# Fitting a nanobody to an anti-sigma factor antagonist

The target, an anti-sigma factor antagonist from Comamonadaceae, poses a problem of mixed chemistry. Exposed methionine and valine side chains lie beside acidic residues on a helix, while nearby loops present serines, a tyrosine and charges of both signs. A binder has to cover the greasy surface without leaving the polar groups around it short of partners.

Target sequence: MILEQLVRDDVVILKIKGRVDSTNSSEIERAALELIDAGNKRFIFDLSSMDYISSAGLRVILLTGKKLRACKGKMVLMEMREMVKDVFEMSGFLSLFAAAESLDEALKLV

Starting nanobody: DVQLQASGGGSVQAGGSLRLSCVASQNISIFFLLGWYRQVPGSQRERVALIAGERTKYAGSVEGRFTISRDNAKNSIYLQMNNLKPEDSAVYYCRAEGDGYYWGQGTQVTVSS

The two are predicted to dock like this:
């Protein structure tokens, strides 16, 4: 699992590559929380290179979304592959968060 | 480690029915997402049906004809396939997802016109 982060203007883009499970999900949690504590409120999760996400990974994404909502921030999930999108849909996450199929769309929603 | 054993495939004529079964070596309640996928040679596996709690999702090509269900007491997942078509011919695989994921070995379904 590779986590890349880019802060551009006032938008944070977190790109998550590979497989997310209980062995590595805390890395994403720590990075997101540090960025929120630093005052960032507009988040895009770039999931275009994500192959798999477990329940542990879903909890980290949910926690991040809850914290952003509490400070009136925004979170968008971007470019999910079909199998990953099914996981988010079947978990009920898509009703809680915006999803986008491109960076341009994601930028309009944050 | 979890093992999934798929069965119930076979040959039927178009319009017929089959019921696939997948038995897990562990209690399936530990998985939040269960499903059936299918594959024809030379193609990627494609989603057929998913179940998570009360939620179900089907591929558009099988919606209304196929029904996924689960029986936690028997550690089993089922796929009822009705009104089968030649294009439903494939190897069918069950999949279970929790903290990790597991695939069954697959069971062949062949539908003749």
């Amino acid at each position: 699992m590779i986590l890349e982060q880019l802060v551009r203007d006032d938008v944070v883009i977190l790109k998550i590559k590979g497989r997310v499970d209980s062995t590595n999900s805390s890395e994403i949690e720590r990075a997101a929380l540090e960025l929120i504590d630093a005052g960032n409120k507009r988040f895009i999760f770039d999931l275009s290179s994500m192959d798999y996400i477990s329940s542990a990974g879903l909890r980290v994404i949910l926690l991040t979304g809850k914290k952003l909502r509490a400070c009136k921030g925004k979170m968008v999930l971007m470019e999910m592959r079909e199998m990953v999108k099914d996981v988010f849909e079947m978990s009920g996450f898509l009703s809680l968060f915006a999803a986008a199929e491109s960076l341009d769309e994601a930028l309009k929603l944050v | 480690d979890v093992q999934l054993q798929a069965s119930g495939g076979g040959s039927v004529q178009a319009g017929g029915s089959l019921r696939l079964s997948c038995v897990a070596s562990q209690n399936i309640s530990i998985f939040f997402l269960l499903g059936w996928y299918r594959q024809v040679p030379g193609s990627q596996r494609e989603r057929v049906a998913l179940i998570a709690g009360e939620r179900t999702k089907y591929a558009g090509s099988v919606e209304g004809r196929f029904t996924i269900s689960r029986d936690n007491a028997k550690n089993s997942i089922y796929l009822q396939m009705n009104n089968l078509k030649p294009e439903d011919s494939a190897v069918y695989y069950c999949r279970a997802e929790g903290d990790g994921y597991y695939w069954g070995q697959g069971t062949q379904v062949t539908v003749s016109s």

Nothing was measured in a laboratory: all structures and outcomes here were computed. Residues are numbered sequentially along each chain, without an antibody numbering scheme.

In the starting model, the nanobody's Phe32, Leu33 and Leu50 covered a patch formed by the target's Leu58, Val87 and Met90. Its Arg47 and Lys57 met the acidic residues alongside, and CDR3 reached the target's Arg19, Ser22 and Tyr52. Every mutation below was in the nanobody, and each mutant was built on and compared with the best design so far, called the reference.

## CDR3 and the target's polar loops

Asp99Thr was predicted to bind far worse. The aspartate had hydrogen-bonded to the side chain and backbone of the target's Ser22, whereas the threonine mutant could not be placed reliably on the target. A carboxylate can accept hydrogen bonds through both oxygens, and threonine's shorter, neutral side chain probably could not reproduce that arrangement.

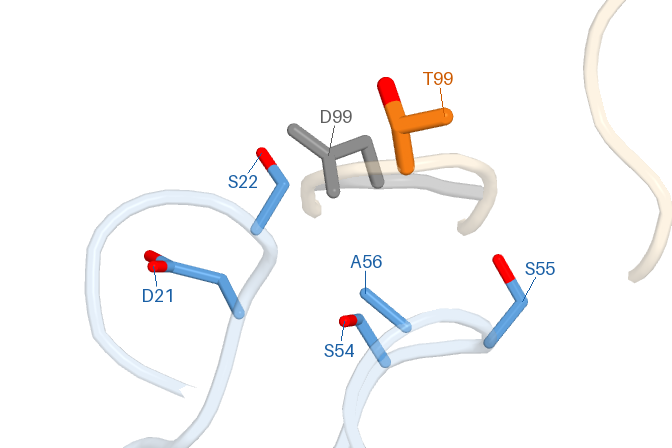
Asp99Thr near the target's Asp21, Ser22 and Ser54, with the old side chain in gray, the new one in orange and target residues in blue. Here and below, any dashes link polar atoms that lie close in one sampled model; a bond that most other predictions lack is treated as absent in the text.

With Gly100Asp, predicted binding was stronger. The glycine's backbone hydrogen bond to the target's Tyr52 survived, and the new carboxylate formed a salt bridge with the target's Arg19. That arginine also gave up its hydrogen bond to the nanobody's Tyr101 for one to the Asp99 backbone. Supplying an opposite charge without disturbing the backbone contact likely explained the gain. This mutant became the reference.

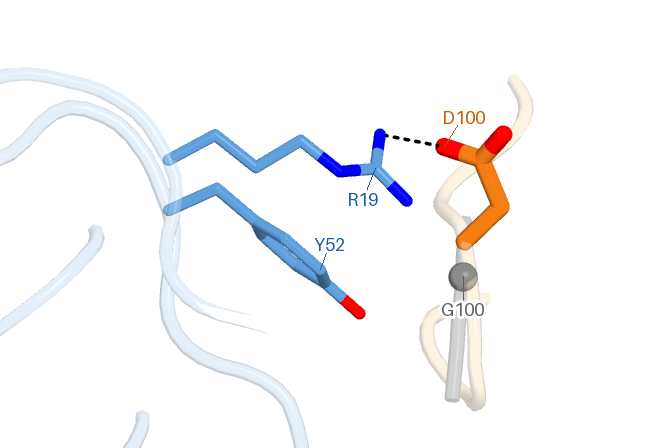
Gly100Asp with the target's Arg19 and Tyr52.

## The hydrophobic patch

Leu33Phe was expected to reduce affinity sharply. The CDR1 leucine had nestled against the target's Val87 and Met90, and with phenylalanine no dependable complex emerged. Both side chains are hydrophobic, so the size and flat shape of the ring were the likelier problem.

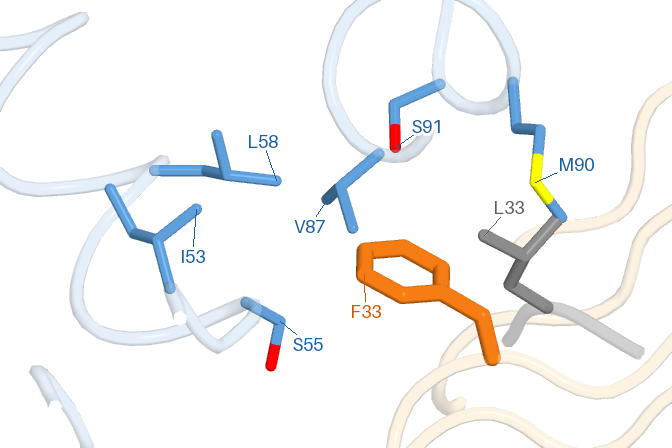
Leu33Phe among target residues including Leu58, Val87 and Met90.

Leu50Val was also predicted to bind much worse. Leucine at this CDR2 position had rested on the target's Asp86 and Met90, but the mutant's binding mode was uncertain. Valine is one carbon smaller and branches closer to the backbone, so it may have fallen short of that surface.

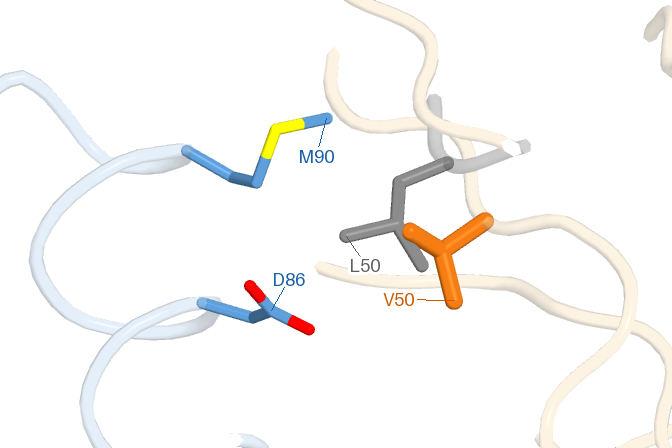
Leu50Val beside the target's Asp86 and Met90.

For Leu50Ser/Gly98Lys, predicted binding was far weaker, again without a trustworthy model of the complex. Serine replaced the same leucine with a small polar group, while lysine added bulk and charge where the glycine backbone had hydrogen-bonded to the target's Tyr52. Either mutation could have been responsible.

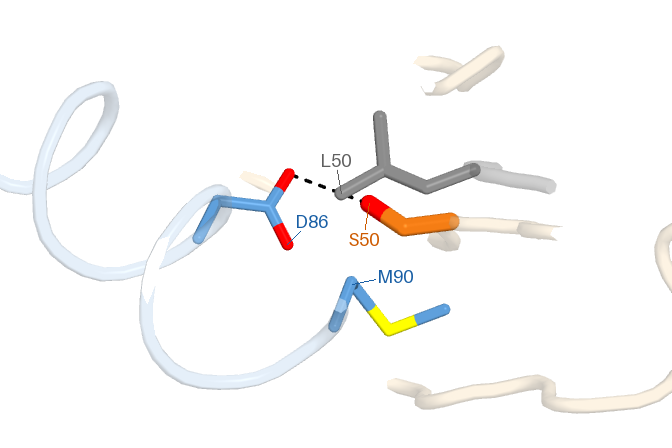
Leu50Ser beside the target's Asp86 and Met90.

## The rims of the site

Tyr101Glu was expected to hurt considerably. The tyrosine had lain against the target's Tyr52. Glutamate still touched that residue, hydrogen-bonded to it through the backbone and formed a salt bridge with the target's Arg19. However, the nanobody's Asp100 now sat near the like-charged target Asp21, its Asp99 lost the hydrogen bond to Arg19, and its Arg47 lost a salt bridge to the target's Glu82. The new ion pair apparently could not repay the loss of the ring and the crowding of acids in CDR3.

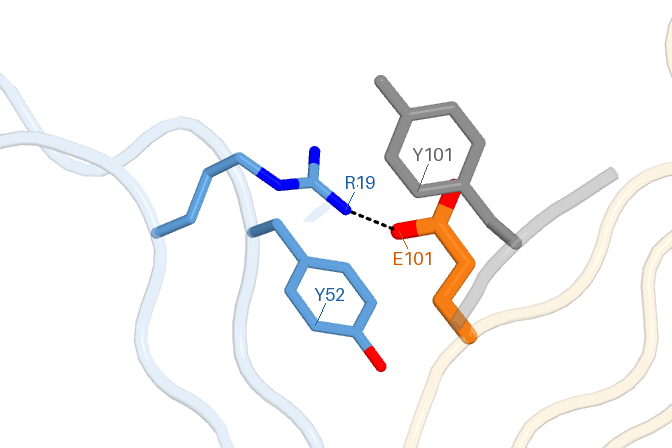
Tyr101Glu with the target's Arg19 and Tyr52.

Arg55Met was predicted to bind far worse. In the reference, this CDR2 arginine both leaned on the target's Met90 and hydrogen-bonded to its backbone. Methionine kept only the packing, and the nanobody's Asp99 also lost its bond to the target's Arg19. Backbone carbonyls near the end of a helix often need a donor, which may explain why a purely hydrophobic side chain fell short.

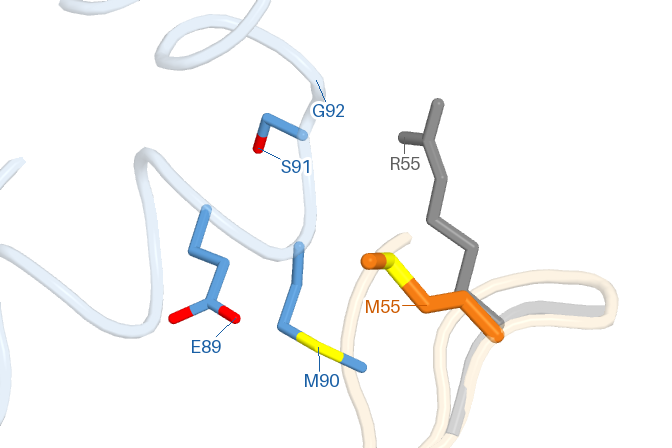
Arg55Met next to the target's Glu89, Met90, Ser91 and Gly92.

## Between the target's Tyr52 and Met90

Phe32His/Glu97Met left predicted binding about the same. Histidine lay against the target's Ser54 and Ser55, whereas phenylalanine had touched its Leu58 and Val87. Methionine kept the glutamate's contact with the target's Tyr52 and reached its Met83, which the nanobody's Tyr37 and Trp103 no longer touched. A gain at one position may have offset a loss at the other, or neither mattered much. The reference stayed unchanged.

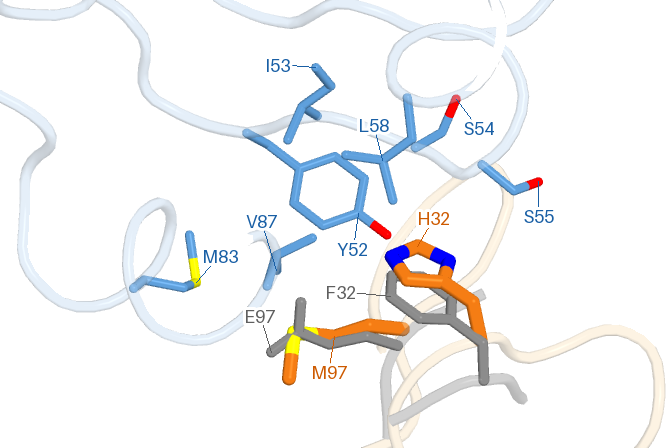
Phe32His/Glu97Met with target residues including Tyr52, Ser54, Ser55, Leu58, Met83 and Val87.

Ala52Asn/Glu97Phe was predicted to bind better. Asparagine retained alanine's packing against the target's Met90 and added a hydrogen bond to its backbone. Phenylalanine spanned the target's Tyr52, Met83 and Val87, a largely nonpolar surface of which glutamate had touched only Tyr52.

There were costs: the nanobody's Tyr37 and Trp103 left the target's Met83, its Asp100 lost the backbone bond to Tyr52, and its Asp99 moved near the target's negative Asp21. Both mutations made chemical sense, but neither was tested alone, so the credit could not be divided. They joined Gly100Asp in the new reference.

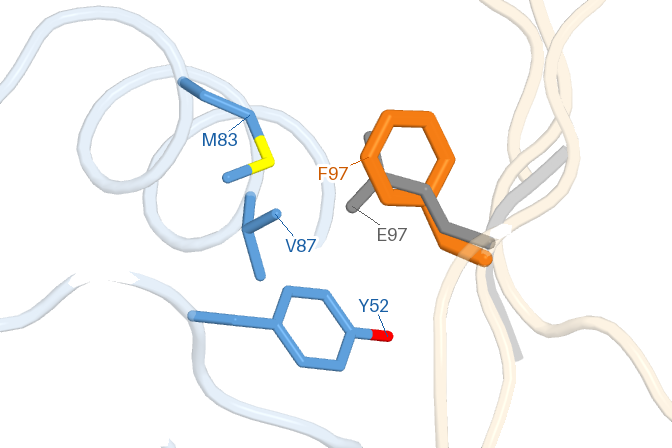
Glu97Phe against the target's Tyr52, Met83 and Val87.

## The acidic edge and neighboring positions

Lys57Tyr/Phe97Ile was expected to reduce affinity greatly and gave no reliable binding mode. The lysine had formed salt bridges with the target's Asp86 and Glu89, which neutral tyrosine cannot do. Isoleucine also offered less surface than phenylalanine for spanning the target's Tyr52, Met83 and Val87. The effects of lost charge and lost coverage could not be separated.

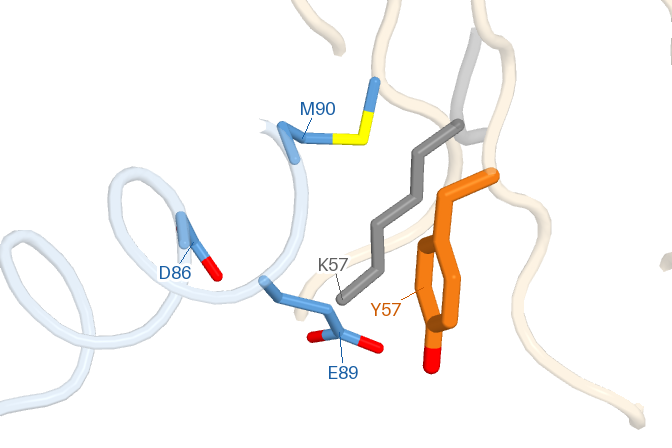
Lys57Tyr near the target's Asp86, Glu89 and Met90.

Glu54Arg made little difference to predicted binding and was not kept. Neither side chain at this CDR2 position made lasting contact with the target, although the nanobody's Lys57 stopped touching the target's Met90. Even a charge reversal seemed to matter little without a partner in reach.

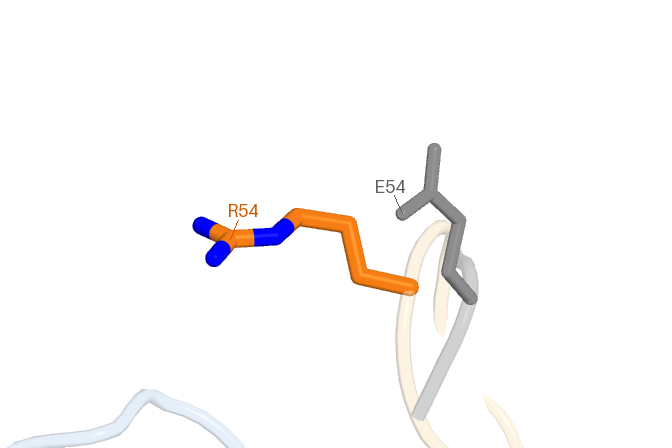
Glu54Arg, with no target residue close enough to be drawn.

With Arg95Gly, predicted binding was much weaker. The CDR3 arginine had only grazed the target's Met83, and glycine made no persistent contact. Elsewhere, the nanobody's Lys57 lost its salt bridge to the target's Asp86. So slight a direct contact hardly explained the large drop, and the arginine may instead have supported the shape of the binding surface.

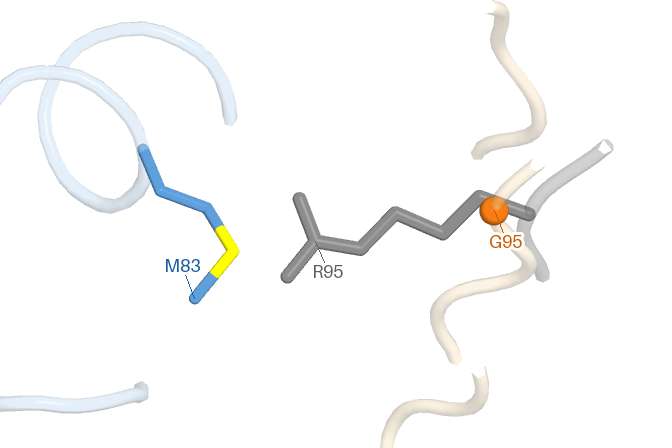
Arg95Gly near the target's Met83.

## Around the target's Met83 and Val87

Tyr101Glu, now made in the reference carrying Asn52 and Phe97, was again predicted to bind far worse. Here the tyrosine had covered the target's Met83 as well as its Tyr52. Glutamate stayed on Tyr52 and paired with the target's Arg19, but both it and the nanobody's Phe97 lost contact with Met83. The nanobody's Asp100 once more approached the target's Asp21. The repeated result suggested that a ring suited this position better than another acid.

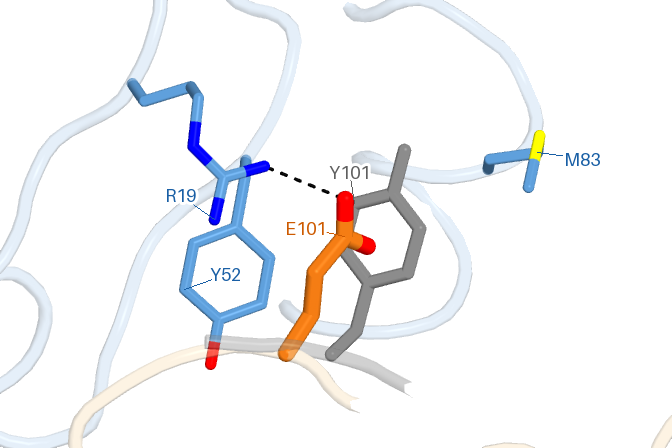
Tyr101Glu with the target's Arg19, Tyr52 and Met83.

Leu33Phe was expected to hurt badly in this reference too. This time the ring could be modelled, keeping leucine's contacts with the target's Val87 and Met90 and extending to its Asp86. Meanwhile, the nanobody's Lys57 lost its salt bridge to Asp86, and its Phe32 shifted from the target's Ser54 toward Ser91. The larger residue seemed to gain contact by unsettling its neighbors.

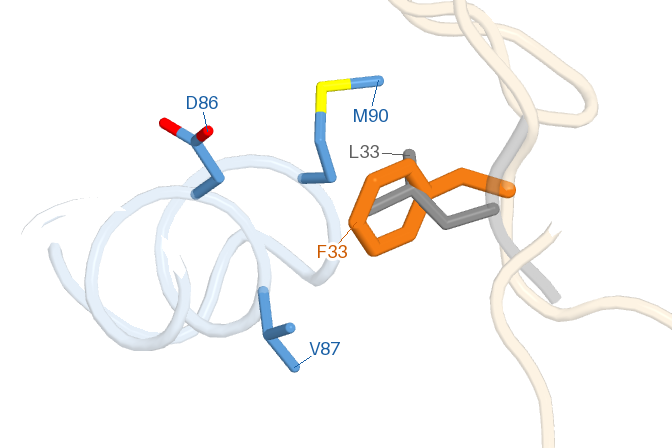
Leu33Phe against the target's Asp86, Val87 and Met90.

Arg95Tyr was predicted to bind much worse. Tyrosine made fuller contact with the target's Met83 than arginine had, but the nanobody's Phe32 shifted, its Arg55 lost the hydrogen bond to the target's Met90 backbone, and its Lys57 no longer lay on Met90. Since both glycine and a large ring fared poorly here, arginine's charge or structural role probably mattered more than packing against Met83.

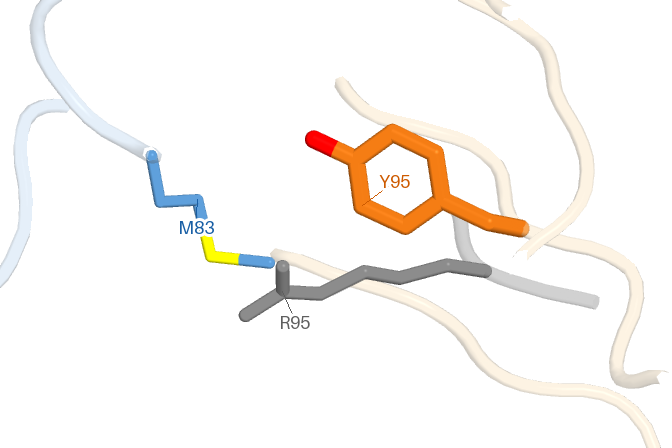
Arg95Tyr near the target's Met83.

For Leu33Phe/Tyr101Glu, predicted binding was far weaker, as it had been for each mutation alone. Phenylalanine again reached the target's Asp86, while the nanobody's Phe32 lost contact with the target's Ser54 and Val87. Glutamate touched the target's Tyr52 but neither covered Met83, as tyrosine had, nor paired with Arg19. Neither mutation rescued the other.

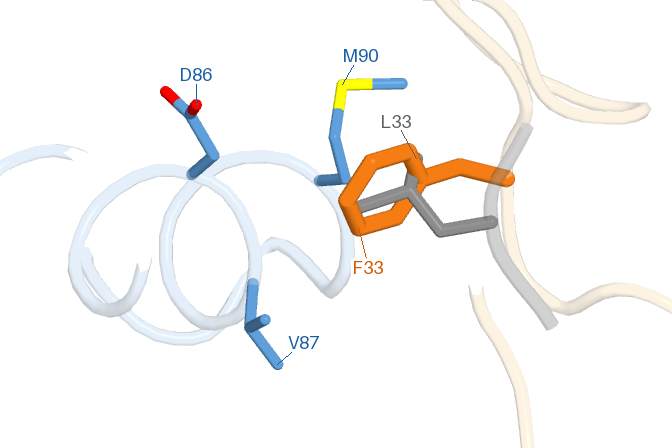
Leu33Phe beside the target's Asp86, Val87 and Met90.

Leu50Met/Phe97Val was expected to reduce affinity severely, and the mutant had no credible position on the target. A longer, more flexible chain replaced the leucine lying on the target's Asp86 and Met90, and a small branched one replaced the ring spanning its Tyr52, Met83 and Val87. The blame could not be assigned, but keeping both positions hydrophobic was evidently not enough.

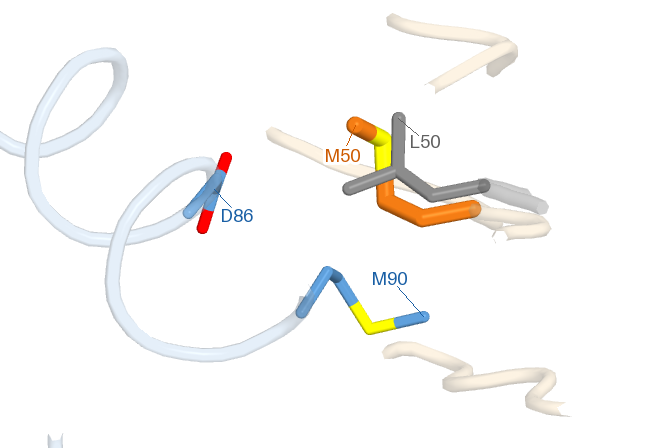
Leu50Met beside the target's Asp86 and Met90.

## What this target wants from a binder

The best design was Ala52Asn/Glu97Phe/Gly100Asp. It had a confidently modelled interface and was predicted to bind far better than the starting nanobody.

Final sequence: DVQLQASGGGSVQAGGSLRLSCVASQNISIFFLLGWYRQVPGSQRERVALINGERTKYAGSVEGRFTISRDNAKNSIYLQMNNLKPEDSAVYYCRAFGDDYYWGQGTQVTVSS

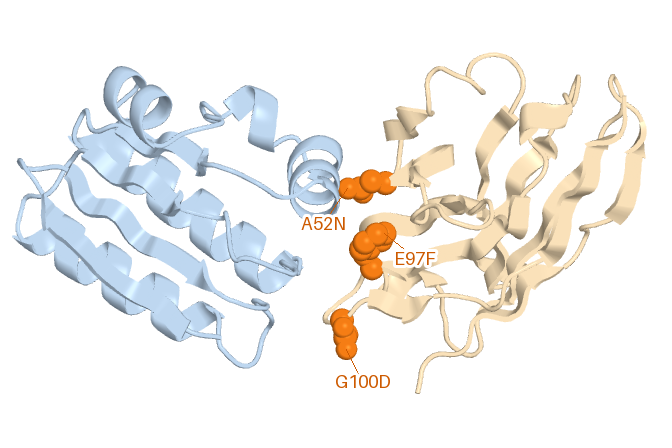
The final complex, with the target in pale blue, the nanobody in pale orange and the side chains that differ from the start as orange spheres.

The predictions favored a closely fitted hydrophobic center: nanobody Leu33 and Leu50 over the target's Val87 and Met90, and aromatic rings at nanobody positions 97 and 101 over its Tyr52 and Met83. Beside this center, they favored hydrogen-bond donors, Asn52 and Arg55, facing the target's Met90 backbone. Support for Asn52 and Phe97 came only from paired mutations.

At the edges, the predictions favored complementary polar groups. The nanobody's Asp99 engaged the target's Ser22 and Ser54, and its Asp100 paired with the target's Arg19. Its Arg47 and Lys57 faced the target's acidic Glu82, Asp86 and Glu89, although neither was tested alone. Arg95 was worth keeping despite its minimal contact.

The predictions argued against enlarging the nanobody's Leu33, shortening Leu50, removing the polar groups of Arg55 or Asp99, and trading Tyr101 for another acid. Overall, they favored new contacts that left the surrounding fit largely intact.